# What Does a NifU C-Terminal Domain Ask of a Helical Minibinder?

The target is a NifU C-terminal domain-containing protein from Archaea, part of the NIF system that assembles iron–sulfur clusters. The binder is a 64-residue minibinder that meets it with two helices. Every structure and outcome here is computed, and none has been tested in an experiment.

Target sequence: MTEVDREMILASVGPVQAVLDAHDGEVNVVSTEGGIISISLEGGCTGCSATPMTAMQIYYSLMKLEEVKDVIFLNGEFPEYMRAFIDDKLKLENE

Starting binder sequence: RPFPFLSDDEREIFELFKDFYQYLVRDGASPEAVERFREKMVRYLADQFPDFSEDDVRLFFLLN

This is the structural model for those sequences.
């Protein structure tokens, strides 16, 4: 069980698909090896605040999975302050 | 009980963005930056959950 199921990953980010569909965007799961999920956000509006919110929601949804050790966004910027916020939120939820 | 019709999945996502909004306010972001983020967040969530209007989303955030 060293590889996380792509279908599970895509199901976990399902709510995001509606926004991506509206903007002709796509979540592409590039790798799941070792529980490190590499994501490419393709299409859609670039440079708008919707892209960071999409990444934030994906990160939150995936990092909640015990099988996922980390999430990396290959072609999008995910601000450190959003990551720090989510890391703190997940820490509190696990207490 | 604001939004008793929210599913568990919907509530979780709404709570995520509500908590982040409050984080931005607490961190001392400018009022203009906070307001711009709030409106983009409202639109984003209304796009994600078509059954909720932008006003429904605003109401959720007002009630905290």
């Amino acid at each position: 069980m060293t590889e996380v199921d792509r279908e599970m990953i895509l199901a976990s980010v399902g709510p995001v698909q509606a926004v991506l569909d509206a903007h002709d965007g796509e979540v592409n799961v590039v790798s799941t090896e070792g529980g490190i999920i590499s994501i490419s956000l393709e299409g859609g509006c670039t440079g708008c605040s919707a892209t960071p919110m999409t990444a934030m929601q994906i990160y939150y949804s995936l990092m909640k999975l015990e099988e996922v050790k980390d999430v990396i966004f290959l072609n999008g910027e995910f601000p450190e302050y959003m990551r720090a916020f989510i890391d703190d939120k997940l820490k509190l939820e696990n207490e | 009980r604001p939004f008793p019709f929210l599913s568990d999945d919907e509530r979780e996502i709404f709570e995520l963005f509500k908590d982040f909004y409050q984080y931005l306010v607490r961190d001392g972001a400018s009022p203009e930056a906070v307001e711009r983020f709030r409106e983009k967040m409202v639109r984003y969530l209304a796009d994600q959950f078509p059954d909720f209007s932008e006003d429904d989303v605003r109401l959720f955030f007002l009630l905290n």

The site is built from target helices. P15, V19 and A22 offer a mostly nonpolar patch at one end, M53, M56, Q57 and Y60 run through the middle, and Y81, M82 and F85 form an oily, aromatic area at the other end. K64 and K89 add positive charge. In the starting design, the binder's first helix places F17 and F20 on the middle and the aromatic area, while E12 and D19 pair with the two lysines. Its second helix brings Y44 and Q48 to V19 and Q57.

## E12I/L16R/K40E/F49V

The starting design is the current lead. On the binder, E12 forms a salt bridge (a pairing of opposite charges) with target K64 and a hydrogen bond to Y60. L16 rests on Y60 and K89, K40 touches S49 and M53, and F49 has no steady contact. Does E12I/L16R/K40E/F49V reduce the binder's affinity for the target?

Yes, the predicted affinity falls by a large margin, and the starting design stays in the lead. The model offers no reliable placement for the variant, so its new contacts cannot be read. One plausible factor is charge: L16R sets a positive side chain where the old residue met K89, also positive. The four replacements came together, so none can be blamed alone.

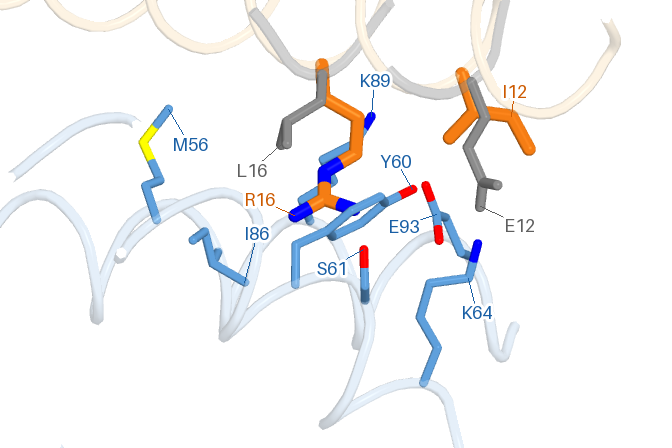
Close-up of L16R and E12I laid onto the earlier design's pose, near target residues Y60, K64 and K89, with the old side chains gray, the new ones orange and the target's blue. These views use one predicted model apiece and draw its polar contacts as dashes; the text follows the consensus of the predictions, so the two can differ.

## F17M/D19T/Y23L/Y44W

In the lead, F17 lies against target M53, M56 and Q57. D19 pairs with K89 and touches F85, which Y23 also meets. Y44 contacts V19, M53 and T54 and hydrogen-bonds to Q57. Pick the right word for the F17M/D19T/Y23L/Y44W variant's predicted binding: stronger or weaker?

Weaker, and by a wide margin, so the lead is unchanged. No dependable pose emerges to show what the new residues touch. Threonine carries no charge, so D19T gives up the pairing with K89, which may contribute. The round cannot separate that from the other three replacements.

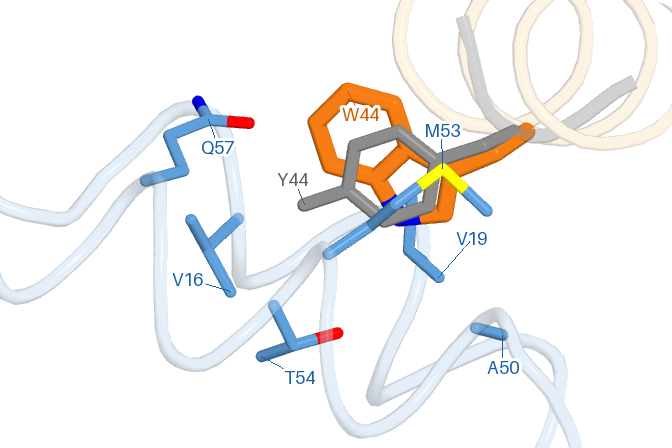
Close-up of Y44W laid onto the earlier design's pose, near target residues V19, M53, T54 and Q57.

## F37P/K40F/M41Y/Y44I

This round stays on the binder's second helix. F37 rests on target M53, K40 on S49 and M53, and M41 only grazes M53. Y44 has the contacts described above. Does predicted binding survive F37P/K40F/M41Y/Y44I intact?

No, it weakens, though less drastically than in the earlier rounds, and the starting design remains the lead. Here the model does show an interface. P37 and Y41 have no steady contact, F40 meets A50, and I44 reaches V19 and H23. Nearby, Q48 loses P15 and its hydrogen bond to Q57, while F20 gains M53 and L24 gains Y81. Isoleucine's side chain cannot hydrogen-bond, which probably explains why position 44 no longer holds Q57. How much each replacement costs remains unknown.

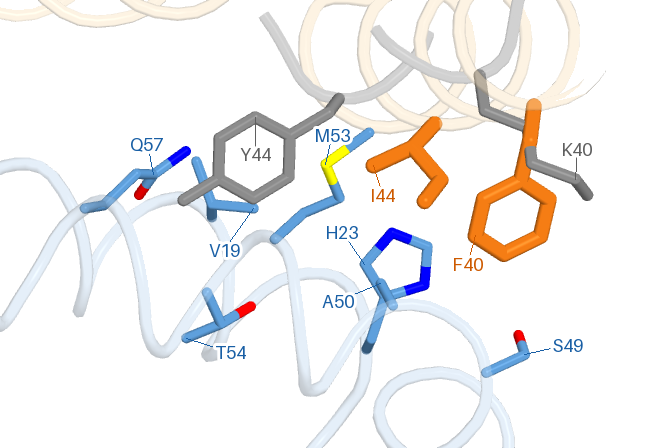
Close-up of Y44I and K40F, near target residues V19, H23, A50, M53 and Q57.

## I13Q/F17L/F20L/Y23E

All four positions lie on the first helix. I13 touches target Q57, F17 covers M53, M56 and Q57, F20 sits among M56, Y81, M82 and F85, and Y23 meets F85. Would the I13Q/F17L/F20L/Y23E variant be preferred over the current lead for engaging the target?

No, the lead is predicted to bind far better, and it is kept. The variant's contacts cannot be trusted enough to describe. The replacements remove three aromatic rings from a surface rich in large nonpolar side chains, a likely but unproven source of the loss.

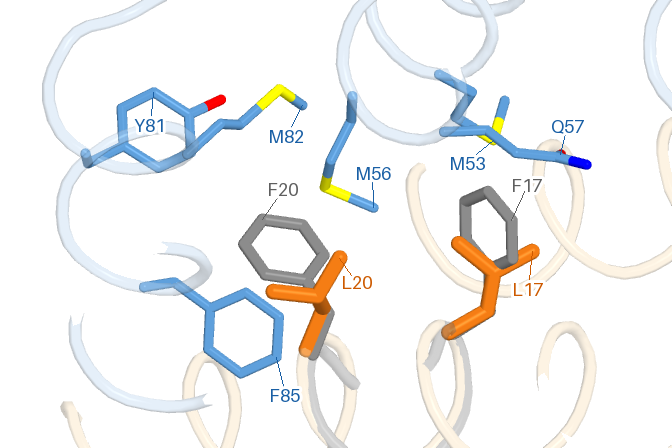
Close-up of F20L and F17L laid onto the earlier design's pose, near target residues M53, M56, Y81, M82 and F85.

## F49Y

A single replacement now, in the loop after the second helix. F49 has no steady contact with the target, and tyrosine differs from it only by an added hydroxyl group. Is F49Y harmful or helpful?

Harmful, apparently: predicted binding drops sharply, and the lead does not change. The variant has no trustworthy pose. Since F49 was not touching the target steadily, the contacts do not explain so large a fall.

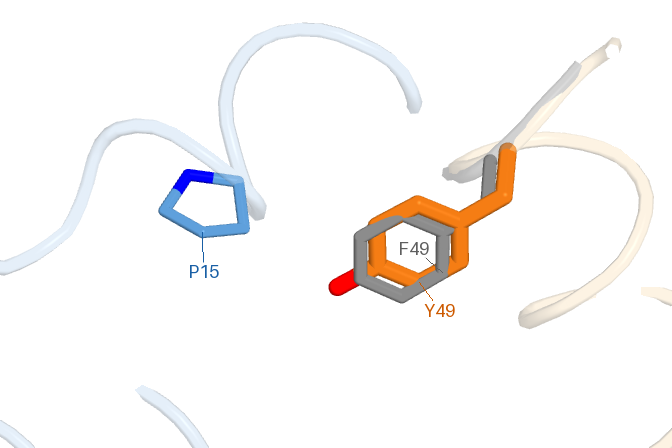
Close-up of F49Y laid onto the earlier design's pose, near target residue P15.

## Q48A

Q48, on the second helix, touches target P15 and V19 and hydrogen-bonds to Q57. Alanine is small and has no polar group to offer. Is the Q48A variant predicted to be the better binder here?

No, it is predicted to be comparable, so the starting design still leads. A48 keeps P15 but loses V19 and the hydrogen bond to Q57. The inference is that this hydrogen bond adds little to the predicted binding in this setting.

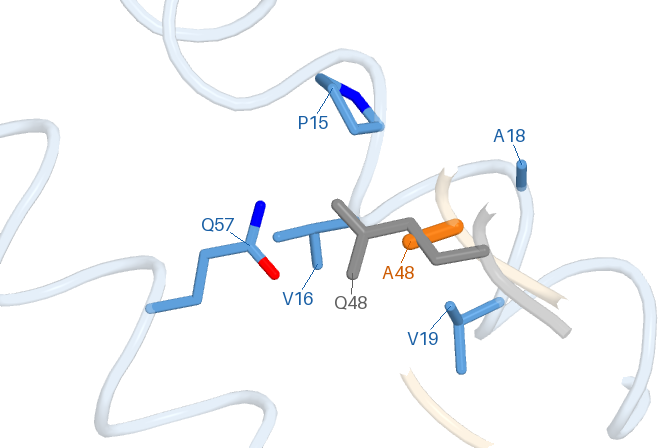
Close-up of Q48A, near target residues P15, V19 and Q57.

## E12D/F17L/F20M/F49L

E12 holds target K64 and Y60, F17 covers M53, M56 and Q57, and F20 fills the area around M56, Y81, M82 and F85. F49 still has no steady partner. Does E12D/F17L/F20M/F49L reduce the binder's affinity for the target?

Yes, the predicted reduction is large, and the lead stands. Once more, the new contacts are too uncertain to read. E12D keeps the negative charge, whereas F17L and F20M both give up aromatic rings. That loss may matter, but the group does not isolate it.

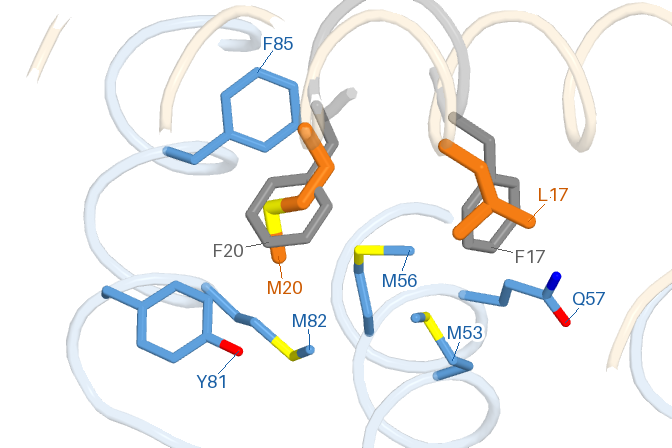
Close-up of F20M and F17L, near target residues M53, M56, Y81, M82 and F85.

## L16M/F20E/L24V/Y44P

L16 rests on target Y60 and K89, F20 on M56, Y81, M82 and F85, and L24 just grazes Y81. Y44 touches V19, M53 and T54 and hydrogen-bonds to Q57. Pick the right word for the L16M/F20E/L24V/Y44P variant's predicted binding: stronger or weaker?

Weaker, by a large margin, and the lead is retained. The model settles on no believable arrangement. F20E would put a charged side chain into a largely oily area, a plausible penalty, though Y44P and the others changed at the same time.

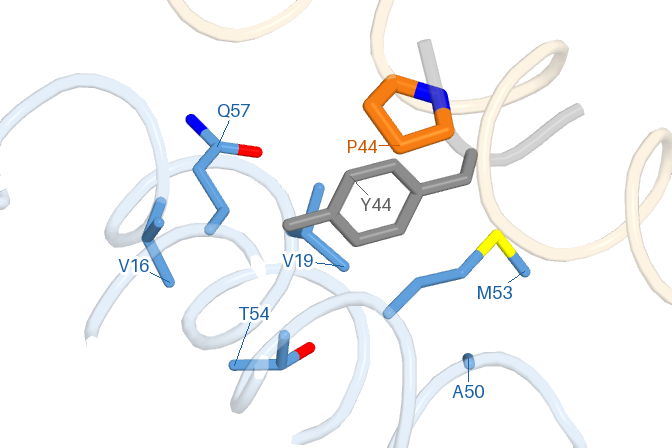
Close-up of Y44P laid onto the earlier design's pose, near target residues V19, M53, T54 and Q57.

## E12D/D47L/Q48A/F49Y

E12 binds target Y60 and K64. D47 only grazes A18, V19 and H23, Q48 touches P15 and V19 and hydrogen-bonds to Q57, and F49 has no steady contact. Does predicted binding survive E12D/D47L/Q48A/F49Y intact?

Yes, and it improves, so this variant becomes the current lead. D12 keeps the contacts with Y60 and K64, though it also sits near the like-charged E93. L47 rests on V19 and A22, A48 keeps P15, and Y49 reaches P15 and hydrogen-bonds to Q57. An oily leucine beside V19 and A22 may help. Still, the credit belongs to the group: F49Y alone was predicted to be harmful and Q48A alone neutral, so the effect of Y49 appears to depend on its surroundings.

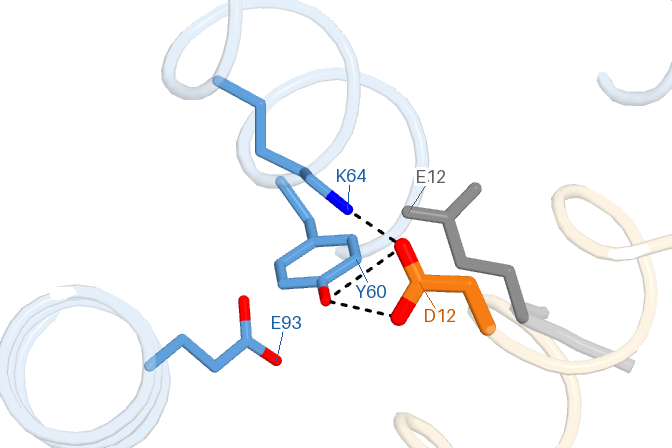
Close-up of E12D, near target residues Y60, K64 and E93.

## D9N/K40E/A46S/L47E

In the new lead, D9 and A46 have no steady contact. K40 touches target S49 and M53, and L47 rests on V19 and A22. Would the D9N/K40E/A46S/L47E variant be preferred over the current lead for engaging the target?

No; neither is predicted to bind better, and the lead is kept. N9 and S46 remain without steady contacts, and E40 keeps both of K40's. E47 exchanges the nonpolar contacts for a hydrogen bond to H23. That polar contact may make up for the lost oily ones, although the net result covers all four replacements.

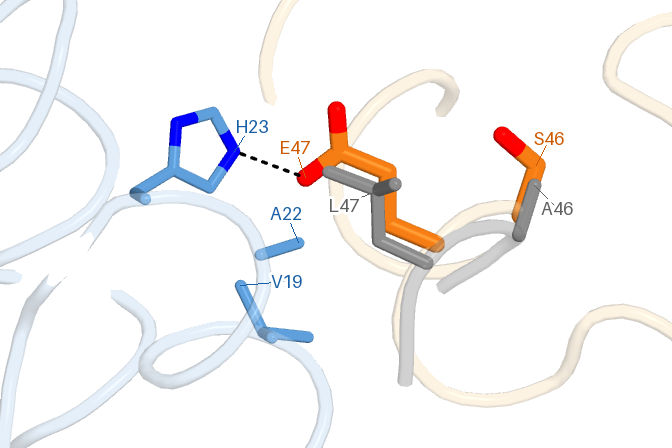
Close-up of L47E and A46S, near target residues V19, A22 and H23.

## F20M/Y44M/L47Y/A48W

F20 occupies the area around target M56, Y81, M82 and F85. Y44 touches V19, M53 and T54 and hydrogen-bonds to Q57, L47 meets V19 and A22, and A48 meets P15. Is F20M/Y44M/L47Y/A48W harmful or helpful?

Harmful, apparently, with a large predicted loss that leaves the lead in place. The variant's interface cannot be resolved with any assurance. Tryptophan is far bulkier than alanine and may not fit beside P15, but this round cannot single it out.

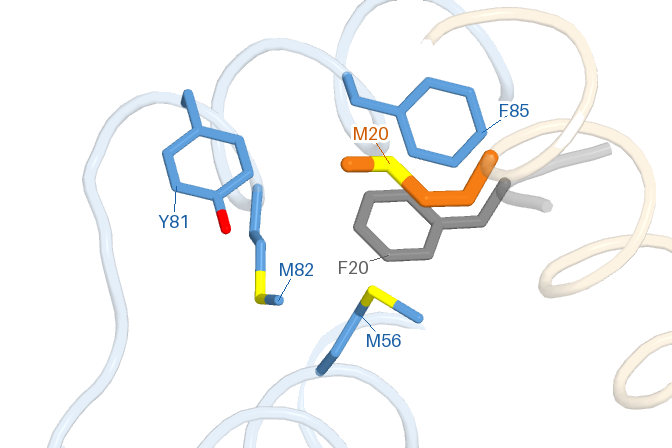
Close-up of F20M, near target residues M56, Y81, M82 and F85.

## Y44H

Y44 is now replaced alone. It touches target V19, M53 and T54 and hydrogen-bonds to Q57. Histidine is also aromatic and polar, but smaller. Is the Y44H variant predicted to be the better binder here?

Yes, it is predicted to be better, and it becomes the current lead. H44 keeps V19, M53 and the hydrogen bond to Q57 but loses T54, while D19 loses its contact with F85. Histidine seems to preserve the useful mix of ring and polarity in less space. The contacts, being slightly fewer, do not themselves explain the gain.

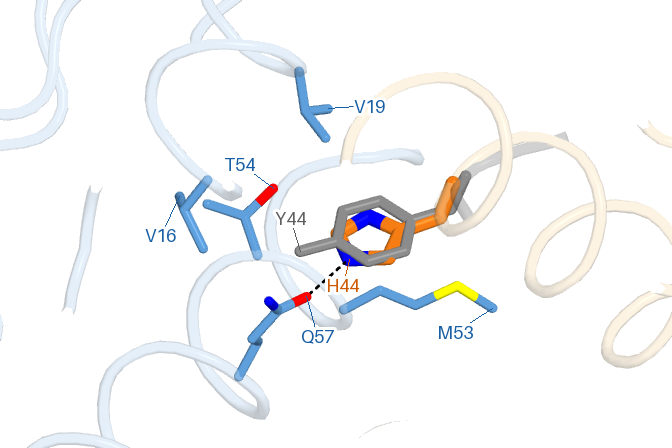
Close-up of Y44H, near target residues V19, M53, T54 and Q57.

## D12Q

In this lead, D12 forms a salt bridge with target K64. Glutamine is polar but uncharged. Does D12Q reduce the binder's affinity for the target?

No, the predicted affinity stays about as it is, and the lead keeps D12. Q12 hydrogen-bonds to K64, and D19 regains F85. A neutral polar contact appears able to stand in for the charged one.

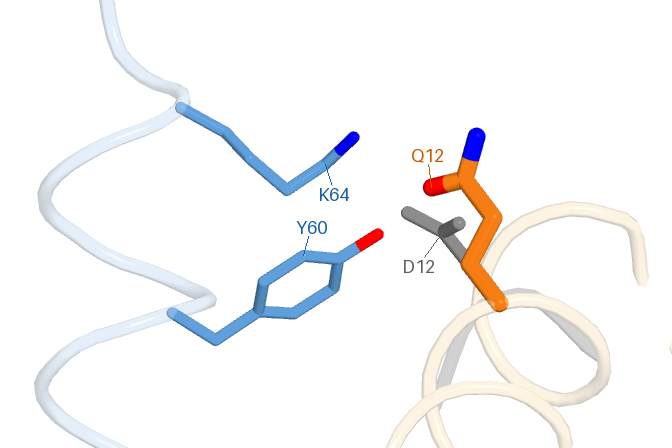
Close-up of D12Q, near target residues Y60 and K64.

## R1S/Y23S/A46S/D51G

Of these four, only Y23 has a steady contact, with target F85. R1, A46 and D51 have none. Pick the right word for the R1S/Y23S/A46S/D51G variant's predicted binding: stronger or weaker?

Stronger, so all four replacements carry forward in a new lead. S23 still touches F85, and D19 regains its contact there. The other three remain without steady contacts. These small changes do not explain the gain, and no single replacement can claim it.

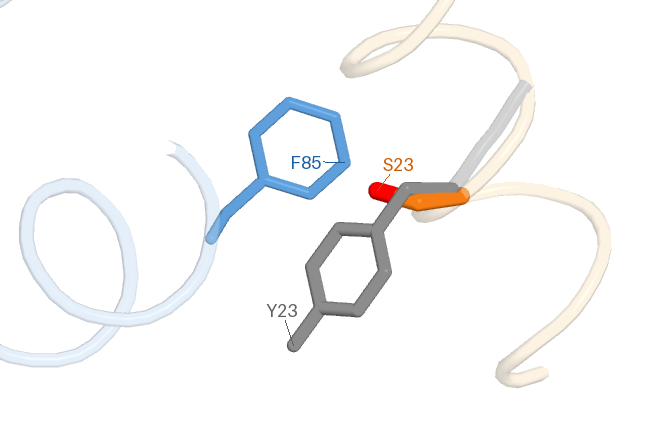
Close-up of Y23S, near target residue F85.

## F20K

F20 sits among target M56, Y81, M82 and F85, and this time it changes alone. Does predicted binding survive F20K intact?

No, it weakens severely, and the lead holds. No usable pose remains to inspect. Lysine's positive charge is poorly suited to such an oily, aromatic area, which is the likely reason.

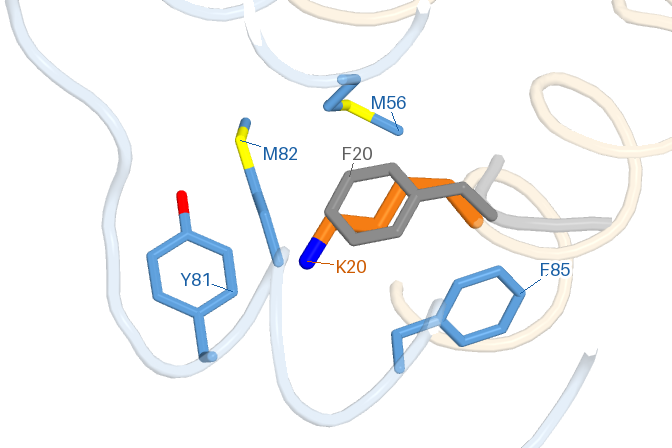
Close-up of F20K laid onto the earlier design's pose, near target residues M56, Y81, M82 and F85.

## D12M

D12 pairs with target K64. Methionine is uncharged and nonpolar. Would the D12M variant be preferred over the current lead for engaging the target?

No; neither is predicted to bind better, so D12 stays. M12 lies along Y60 and K64, while neighboring I13 loses Y60. Nonpolar contact seems to offset the lost charge pairing.

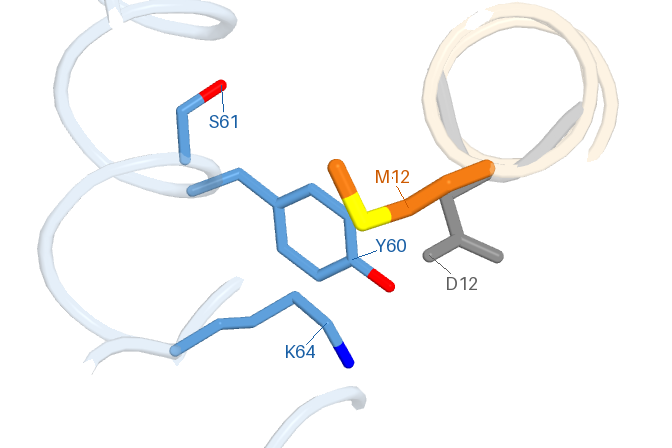
Close-up of D12M, near target residues Y60 and K64.

## The Best Design and What the Target Wants

The overall best is the lead formed by R1S/Y23S/A46S/D51G, which also carries E12D/D47L/Q48A/F49Y and Y44H. It is predicted to bind far better than the starting design.

Final binder sequence: SPFPFLSDDERDIFELFKDFYQSLVRDGASPEAVERFREKMVRHLSLAYPGFSEDDVRLFFLLN

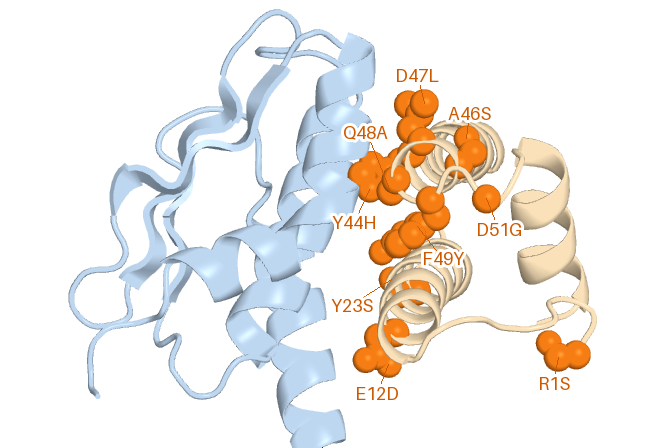
The whole final complex, with the target pale blue, the binder pale orange and the side chains that differ from the start shown as orange spheres.

The predictions favor a large aromatic residue at binder position 20, facing M56, Y81, M82 and F85. F20K gives the clearest warning, because it failed alone; leucine, methionine and glutamate failed only in groups. Phenylalanine at 17 is the safer choice for M53 and M56, though its replacements were never isolated.

At position 44, the predictions favor a ring that can also hydrogen-bond to Q57, with histidine ahead of tyrosine. Tryptophan, isoleucine, proline and methionine appeared only in losing groups, so they are doubtful rather than excluded.

Near K64, position 12 is forgiving: aspartate, glutamine and methionine come out about equal. Near K89, keeping D19's negative charge is prudent, and a positive charge at 16 is a risk, but neither point was tested alone.

Around P15, V19 and A22, leucine at 47 and alanine at 48 suit the final design, and glutamate at 47 was tolerated within a group. Tyrosine at 49 is best judged with its neighbors, since it failed alone in the starting design yet belongs to the winning combination. At 23, serine is acceptable in the final setting, but its own effect is unknown.